# Mutations in a minibinder against an archaeal KH domain-containing protein

The target was a KH domain-containing protein from Archaea.

Target sequence: MKVPVCSFCLKSGVYCSTCREKIERGEVTPLDLKVAKSLLELESKFPNLKEAEFRGSIETNNLIIIVVGPGDISHFIGPKGKIVKVLSDELKKKVRVIEATSSTKKTVEDILSPVPVLGVNTIWLPDGTLEKKVRIKKSDSRRLPTDVPTIQNIVYKLTKEKIRIVFE

Starting binder sequence: VSNPPYYLKIIFGDEEDAIEVLFDSEEEAEKFIKRLQKKFNRKSIVEFIPKNKGGVKVKVKLSKKERKKLVKAIEKVNKEMAKEKLQ

The two are predicted to dock like this:
Amino acid sequence: MKVPVCSFCLKSGVYCSTCREKIERGEVTPLDLKVAKSLLELESKFPNLKEAEFRGSIETNNLIIIVVGPGDISHFIGPKGKIVKVLSDELKKKVRVIEATSSTKKTVEDILSPVPVLGVNTIWLPDGTLEKKVRIKKSDSRRLPTDVPTIQNIVYKLTKEKIRIVFE
Amino acid sequence: VSNPPYYLKIIFGDEEDAIEVLFDSEEEAEKFIKRLQKKFNRKSIVEFIPKNKGGVKVKVKLSKKERKKLVKAIEKVNKEMAKEKLQ
């Protein structure tokens, strides 16, 4: 399994200069290290993790986002969601797995699954800035994994694009 | 912050595949459309001007290359006009 620091450093808890710099710069957070260590321990039980990449995490009050390599989502969900469930139990928060992508639509779809995204439209504002309008059924508003401002902030951190969630 | 009463919506096939440009006034919308037509070199893009709280919808058939050029032109004109309002 690929992780954002050396596997050797992570297992020993003694970090080389390269890994230490990443941690000191905030490229790798303490949560990232905790998640990576837990996933490495699970690798022996879930061999599908061996070919997968963990890239990082985003923590909110009630939700943790796990960012994985392209095409790796199923490897981190595990059979019947067992891997995600173990992580959620350890972290005491909901866990959502998304793949690294440049697509704002895919990022939002991964975060909101299984809530459908009706569409994503680009909006140019009078002040010269741009947003993406994310359209959701009004009836699905209670099925979101966390509050709207938190979702919008997560998507901004991941894509550098502002979104506006609207309920239709 | 508020919902401006004027807009241009450009639709690339399906309603879900669209771009919207919002304006504070009908005058800004007219100015934007004139500048966009000049930069994009396509006279058939938009002929309608919003009246009061209405909007303009335009359906276009563009190649991927033409679409990218249109999006770049929209960005340029939008930023130009926003900058002018700061004066």

All structures were modelled, and each mutation's effect on binding was computed rather than measured.

## 1. L22I

Leu22, in the binder's second strand, packed against target Ile123 and Pro126 and shared backbone hydrogen bonding with target Trp124. With L22I, predicted affinity was essentially unchanged. Isoleucine kept these contacts, suggesting that either aliphatic shape fitted. The starting design remained the running best.

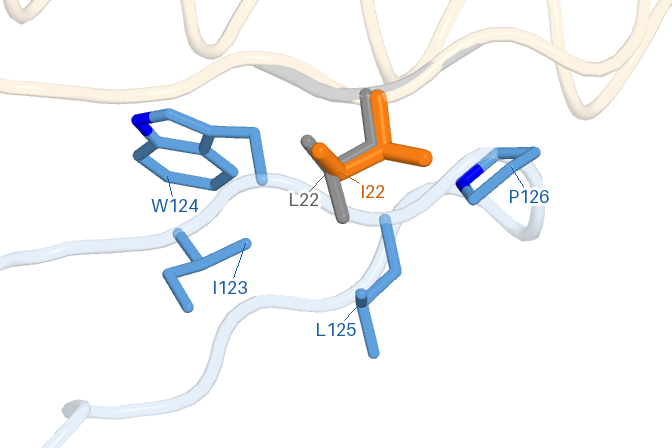
L22I beside target Ile123, Trp124, Leu125 and Pro126, with the old side chain gray, the new one orange and target residues blue. In every panel, a dashed line is a polar contact in that particular model; the text follows the consensus of the predictions, so the two can differ.

## 2. V46I

V46I enlarged a binder loop residue that had no steady contact with the target. The candidate ranked about the same and was not kept. Ile46 also lay outside the interface.

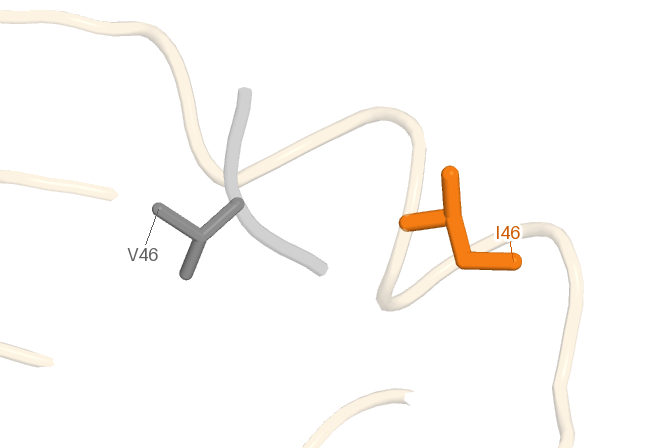
V46I, with no target residue close enough to be drawn.

## 3. A18E, V21L, D24K and R35K

In the binder, loop residue Ala18 grazed target Asn121 and Thr122, strand residue Val21 packed on target Trp124, and loop residue Asp24 rested on target Pro126. Arg35, in the first helix, had no steady target contact. Mutated together, they were predicted to weaken binding greatly. The candidate could not be placed confidently on the target, so the loss could not be traced to any one mutation.

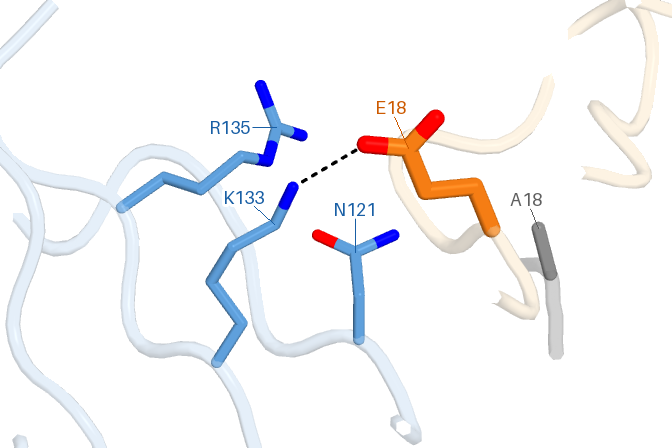
A18E near target Asn121, Lys133 and Arg135.

## 4. I74K

Ile74, in the binder's second helix, packed against target Trp124. I74K ranked far worse and yielded no reliable model of the complex. A charged lysine was probably a poor replacement for a hydrophobic side chain covering the indole ring.

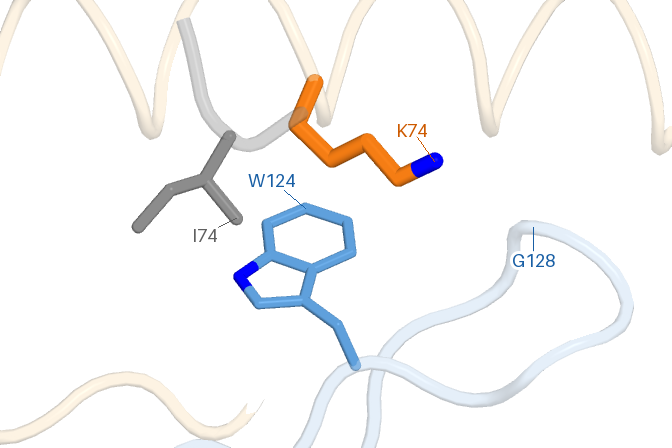
I74K laid onto the earlier design's pose, near target Trp124 and Gly128.

## 5. E15I

Binder Glu15 sat in a loop without a lasting target contact. Predicted binding held level with E15I, which was not kept. Isoleucine likewise found no partner on the target.

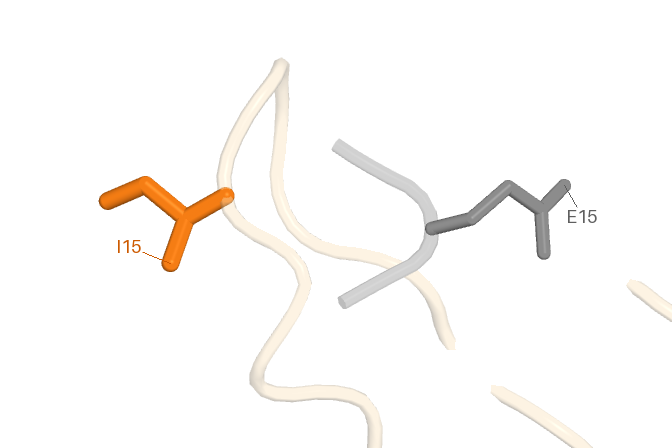
E15I, with no target residue within drawing range.

## 6. E15R, E75T, N78R and A82Q

This candidate combined a mutation at binder Glu15 with three in the second helix. There, Glu75 packed on target Trp124 and Ala82 on target Asp127, while Asn78 touched target Trp124 and Gly128 and hydrogen-bonded to the Leu125 backbone. The ranking barely moved, and the starting design stayed the running best.

Arg15 grazed target Leu118 and Arg135, and Thr75 only brushed Trp124. Arg78 kept the Trp124 and Leu125 contacts, and Gln82 bonded to the target's Pro126 backbone. Binder Glu16 and Asp17 gained salt bridges to target Lys105, but binder Glu16 and Lys85 lost hydrogen bonds. Gains and losses may have cancelled.

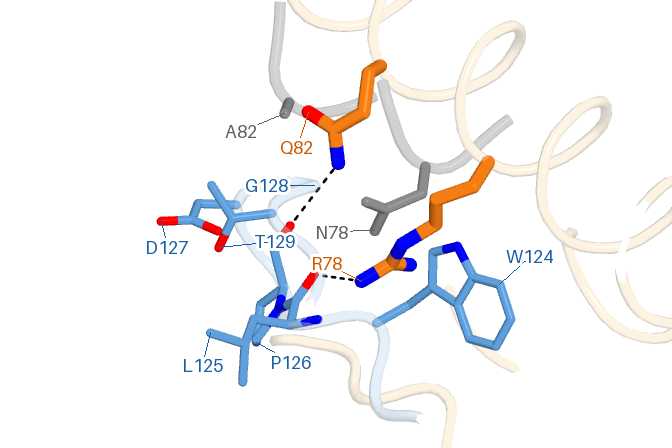
N78R and A82Q beside target residues Trp124 to Thr129.

## 7. S2Y

Ser2, in the binder's N-terminal loop, made no steady contact with the target. S2Y was predicted to strengthen binding and became the running best. Tyr2 packed on target Pro126 and made a backbone hydrogen bond to target Arg164. Binder Pro4 also settled on Pro126, while binder Leu22 shifted from Pro126 to Leu125 and binder Lys85 lost its bond to Pro126. Aromatic rings pack well against proline, which probably helped anchor the N-terminus.

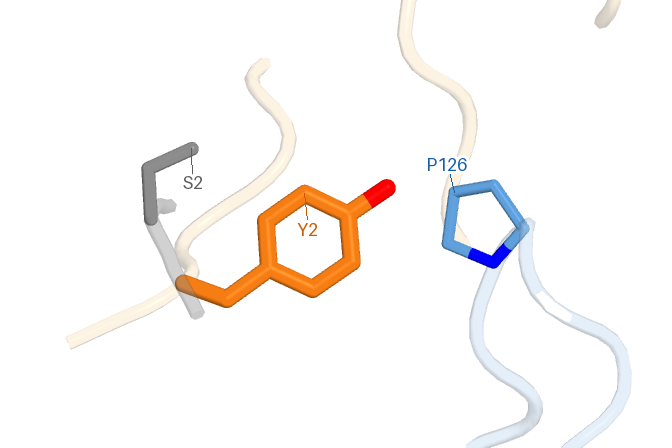
S2Y beside target Pro126.

## 8. N78K

Binder Asn78 packed on target Trp124 and Gly128 and hydrogen-bonded to the Leu125 backbone. With N78K, the modelled interface deteriorated. Lysine made the same contacts, so these did not explain the loss. Arginine had been tolerated here alongside other mutations, which left it unclear whether charge or length was at fault.

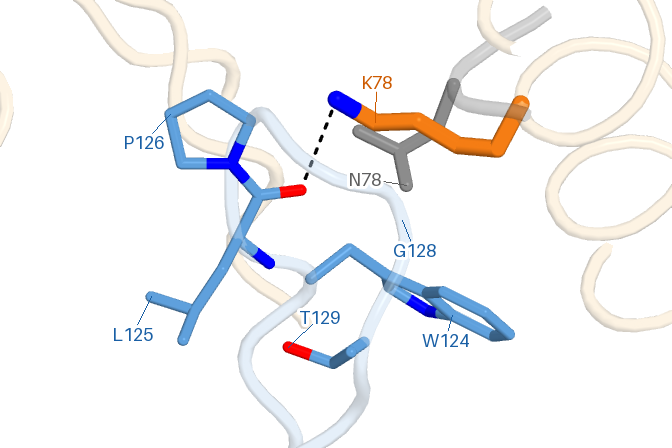
N78K near target Trp124, Leu125, Pro126, Gly128 and Thr129.

## 9. A18S

In the running best, binder Ala18 made a backbone hydrogen bond to target Asn121. A18S left predicted affinity about where it was and was not kept. Serine preserved the bond, and its hydroxyl added no new contact.

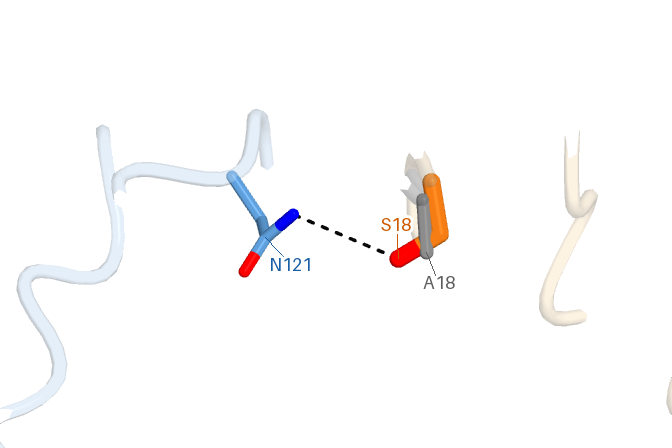
A18S beside target Asn121.

## 10. K79R

Lys79, in the binder's second helix, lightly touched target Gly128. K79R ranked on a par with the running best and was set aside. Arg79 had no steady target contact, suggesting that the original touch mattered little.

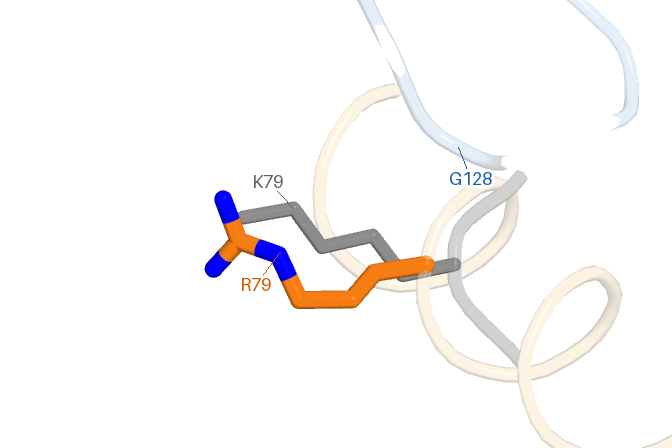
K79R near target Gly128.

## 11. D17H

Binder loop residue Asp17 only grazed target Asn121. The D17H candidate was predicted to bind about as well and was not carried forward. Histidine was similarly peripheral, although binder Glu15 gained a backbone hydrogen bond to Asn121. The aspartate apparently contributed little in this arrangement of the loop.

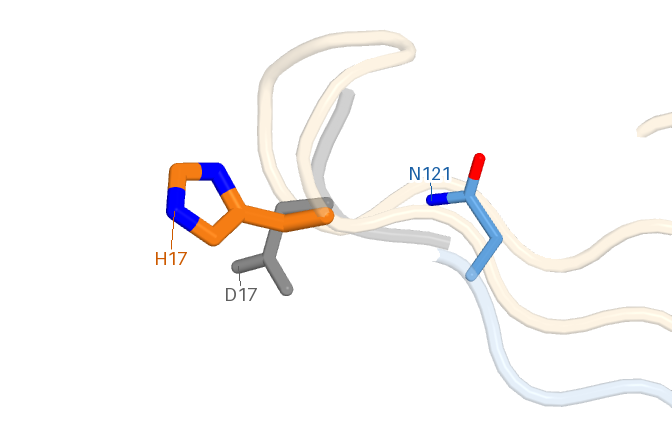
D17H near target Asn121.

## 12. K79Q

K79Q removed the charge from the binder lysine that brushed target Gly128. The modelled interface neither improved nor deteriorated, and Lys79 was retained. Glutamine made the same faint contact, so the position did not appear to need a charge.

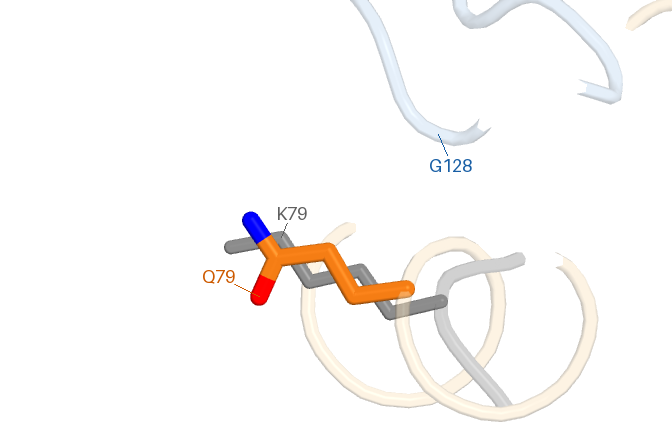
K79Q near target Gly128.

## 13. E15P

E15P placed a rigid proline at binder Glu15, which still had no steady target contact. Predicted affinity was much the same, and the running best stood. Pro15 stayed clear of the target, and binder Ile19 lost its packing on target Thr122 at no evident cost.

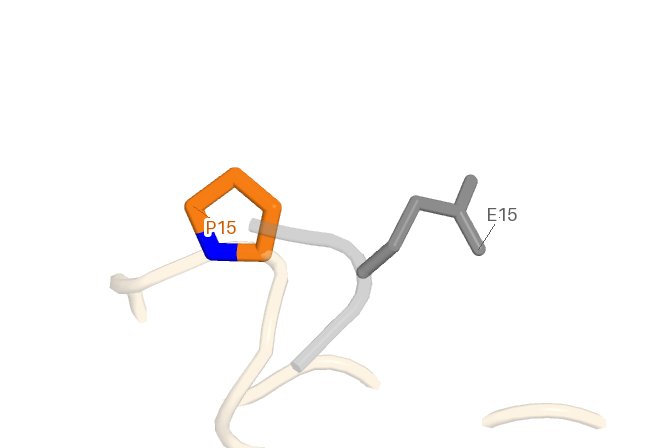
E15P, with no target residue near enough to be shown.

## 14. A18G

A18G removed the methyl group of binder Ala18, whose backbone bonded to target Asn121. Predicted affinity was higher, and this candidate, carrying S2Y and A18G, became the running best. Gly18 kept the bond and added backbone pairing with target Thr122. Binder Glu16 and Asp17 formed salt bridges to target Lys105, while Glu16 lost its bond to Asn121 and binder Ile19 left Thr122. Glycine's backbone freedom probably let the loop extend the strand pairing in a way that alanine and serine had not.

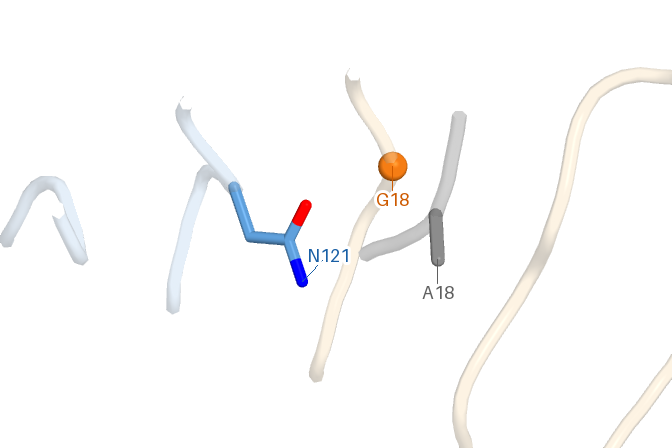
A18G beside target Asn121.

## 15. N3H, E20I, F23N and E75P

Binder strand residue Glu20 paired with the backbone of target Thr122 and Trp124, packed on Ile123, hydrogen-bonded to Asn121 and formed a salt bridge with Lys133. Binder Asn3, Phe23 and Glu75 grazed target Arg164, Pro126 and Trp124, respectively. The four mutations together ranked far worse.

Ile20 kept the backbone pairing but lost the salt bridge and the Asn121 bond. His3 had no steady target contact, Asn23 still grazed Pro126, and Pro75 packed on Trp124. Binder Tyr2 lost its hold on target Pro126 and Arg164. These losses, or a proline disturbing the helix, could have been responsible, but none was isolated.

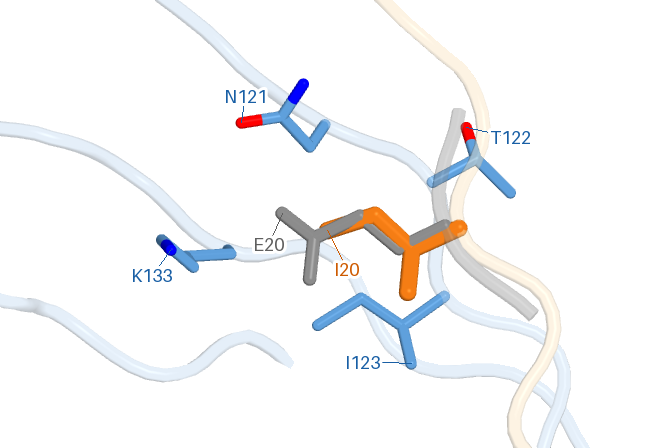
E20I among target Asn121, Thr122, Ile123 and Lys133.

## 16. D17F

Binder Asp17 now packed on target Lys105 and Val120, with a salt bridge to the former and a hydrogen bond to the latter's backbone. The D17F candidate was predicted to bind worse. Phenylalanine could make neither polar interaction and only brushed target Val120 and Asn121. The earlier tolerance of histidine suggested that the aspartate became valuable once A18G had rearranged the loop.

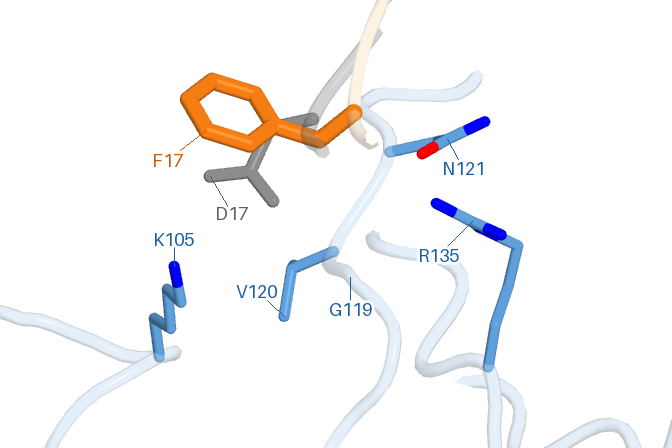
D17F near target Lys105, Gly119, Val120, Asn121 and Arg135.

## 17. E16P, I19L, E27K and V71I

Binder loop residue Glu16 had a salt bridge to target Lys105 and a backbone hydrogen bond to target Arg135. Binder Ile19 (second strand) and Val71 (second helix) packed on target Trp124, while Glu27 (first helix) had no steady target contact. With all four mutated, the modelled interface improved, and the candidate became the running best.

Pro16 gave up the salt bridge but kept the backbone bond. Leu19 and Ile71 still packed on Trp124, Lys27 stayed off the interface, and binder Glu20 gained packing against target Lys133. A stiffer loop or a closer fit around the tryptophan may have helped, but no single mutation could be credited.

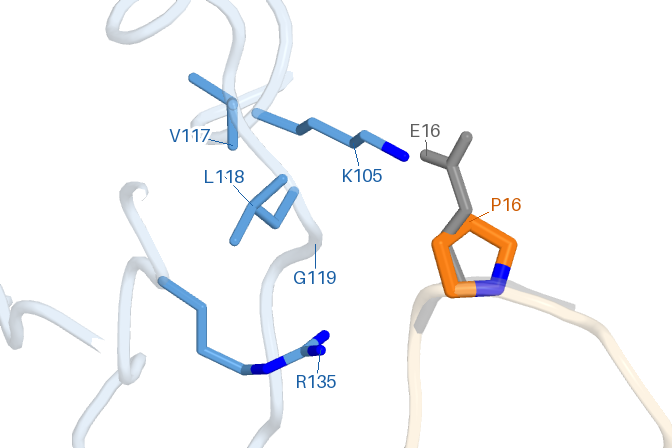
E16P near target Lys105, Val117, Leu118, Gly119 and Arg135.

## The best design and what the predictions favored

The best design carried S2Y, E16P, A18G, I19L, E27K and V71I. It ranked far better than the start, and its interface was predicted with confidence.

Final binder sequence: VYNPPYYLKIIFGDEPDGLEVLFDSEKEAEKFIKRLQKKFNRKSIVEFIPKNKGGVKVKVKLSKKERKKLIKAIEKVNKEMAKEKLQ

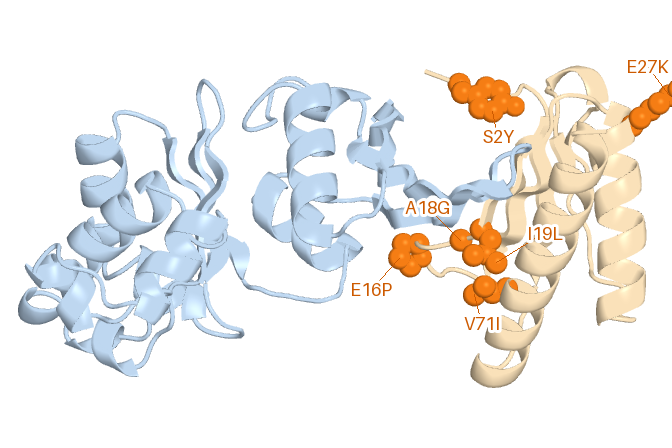
The final complex, with the target pale blue, the binder pale orange and side chains that differ from the start as orange spheres.

The predictions favored backbone pairing of binder residues 18, 20 and 22 with the target strand at Thr122 and Trp124, with glycine preferred at 18 and leucine or isoleucine accepted at 22. Target Trp124 was the central packing partner, covered by aliphatic residues at binder positions 19, 21, 71 and 74 and flanked by Asn78. An aromatic side chain, tyrosine, was favored at binder position 2, against target Pro126.

Acidic binder residues complemented the target's lysines: Asp17 met Lys105 once Gly18 was present, and Glu20 met Lys133, although position 20 was never tested alone. Binder positions 15, 46 and 79 were indifferent to the substitutions tried. The predictions disfavored lysine at 78, phenylalanine at 17 and, most strongly among single mutations, lysine at 74 beside the target's tryptophan.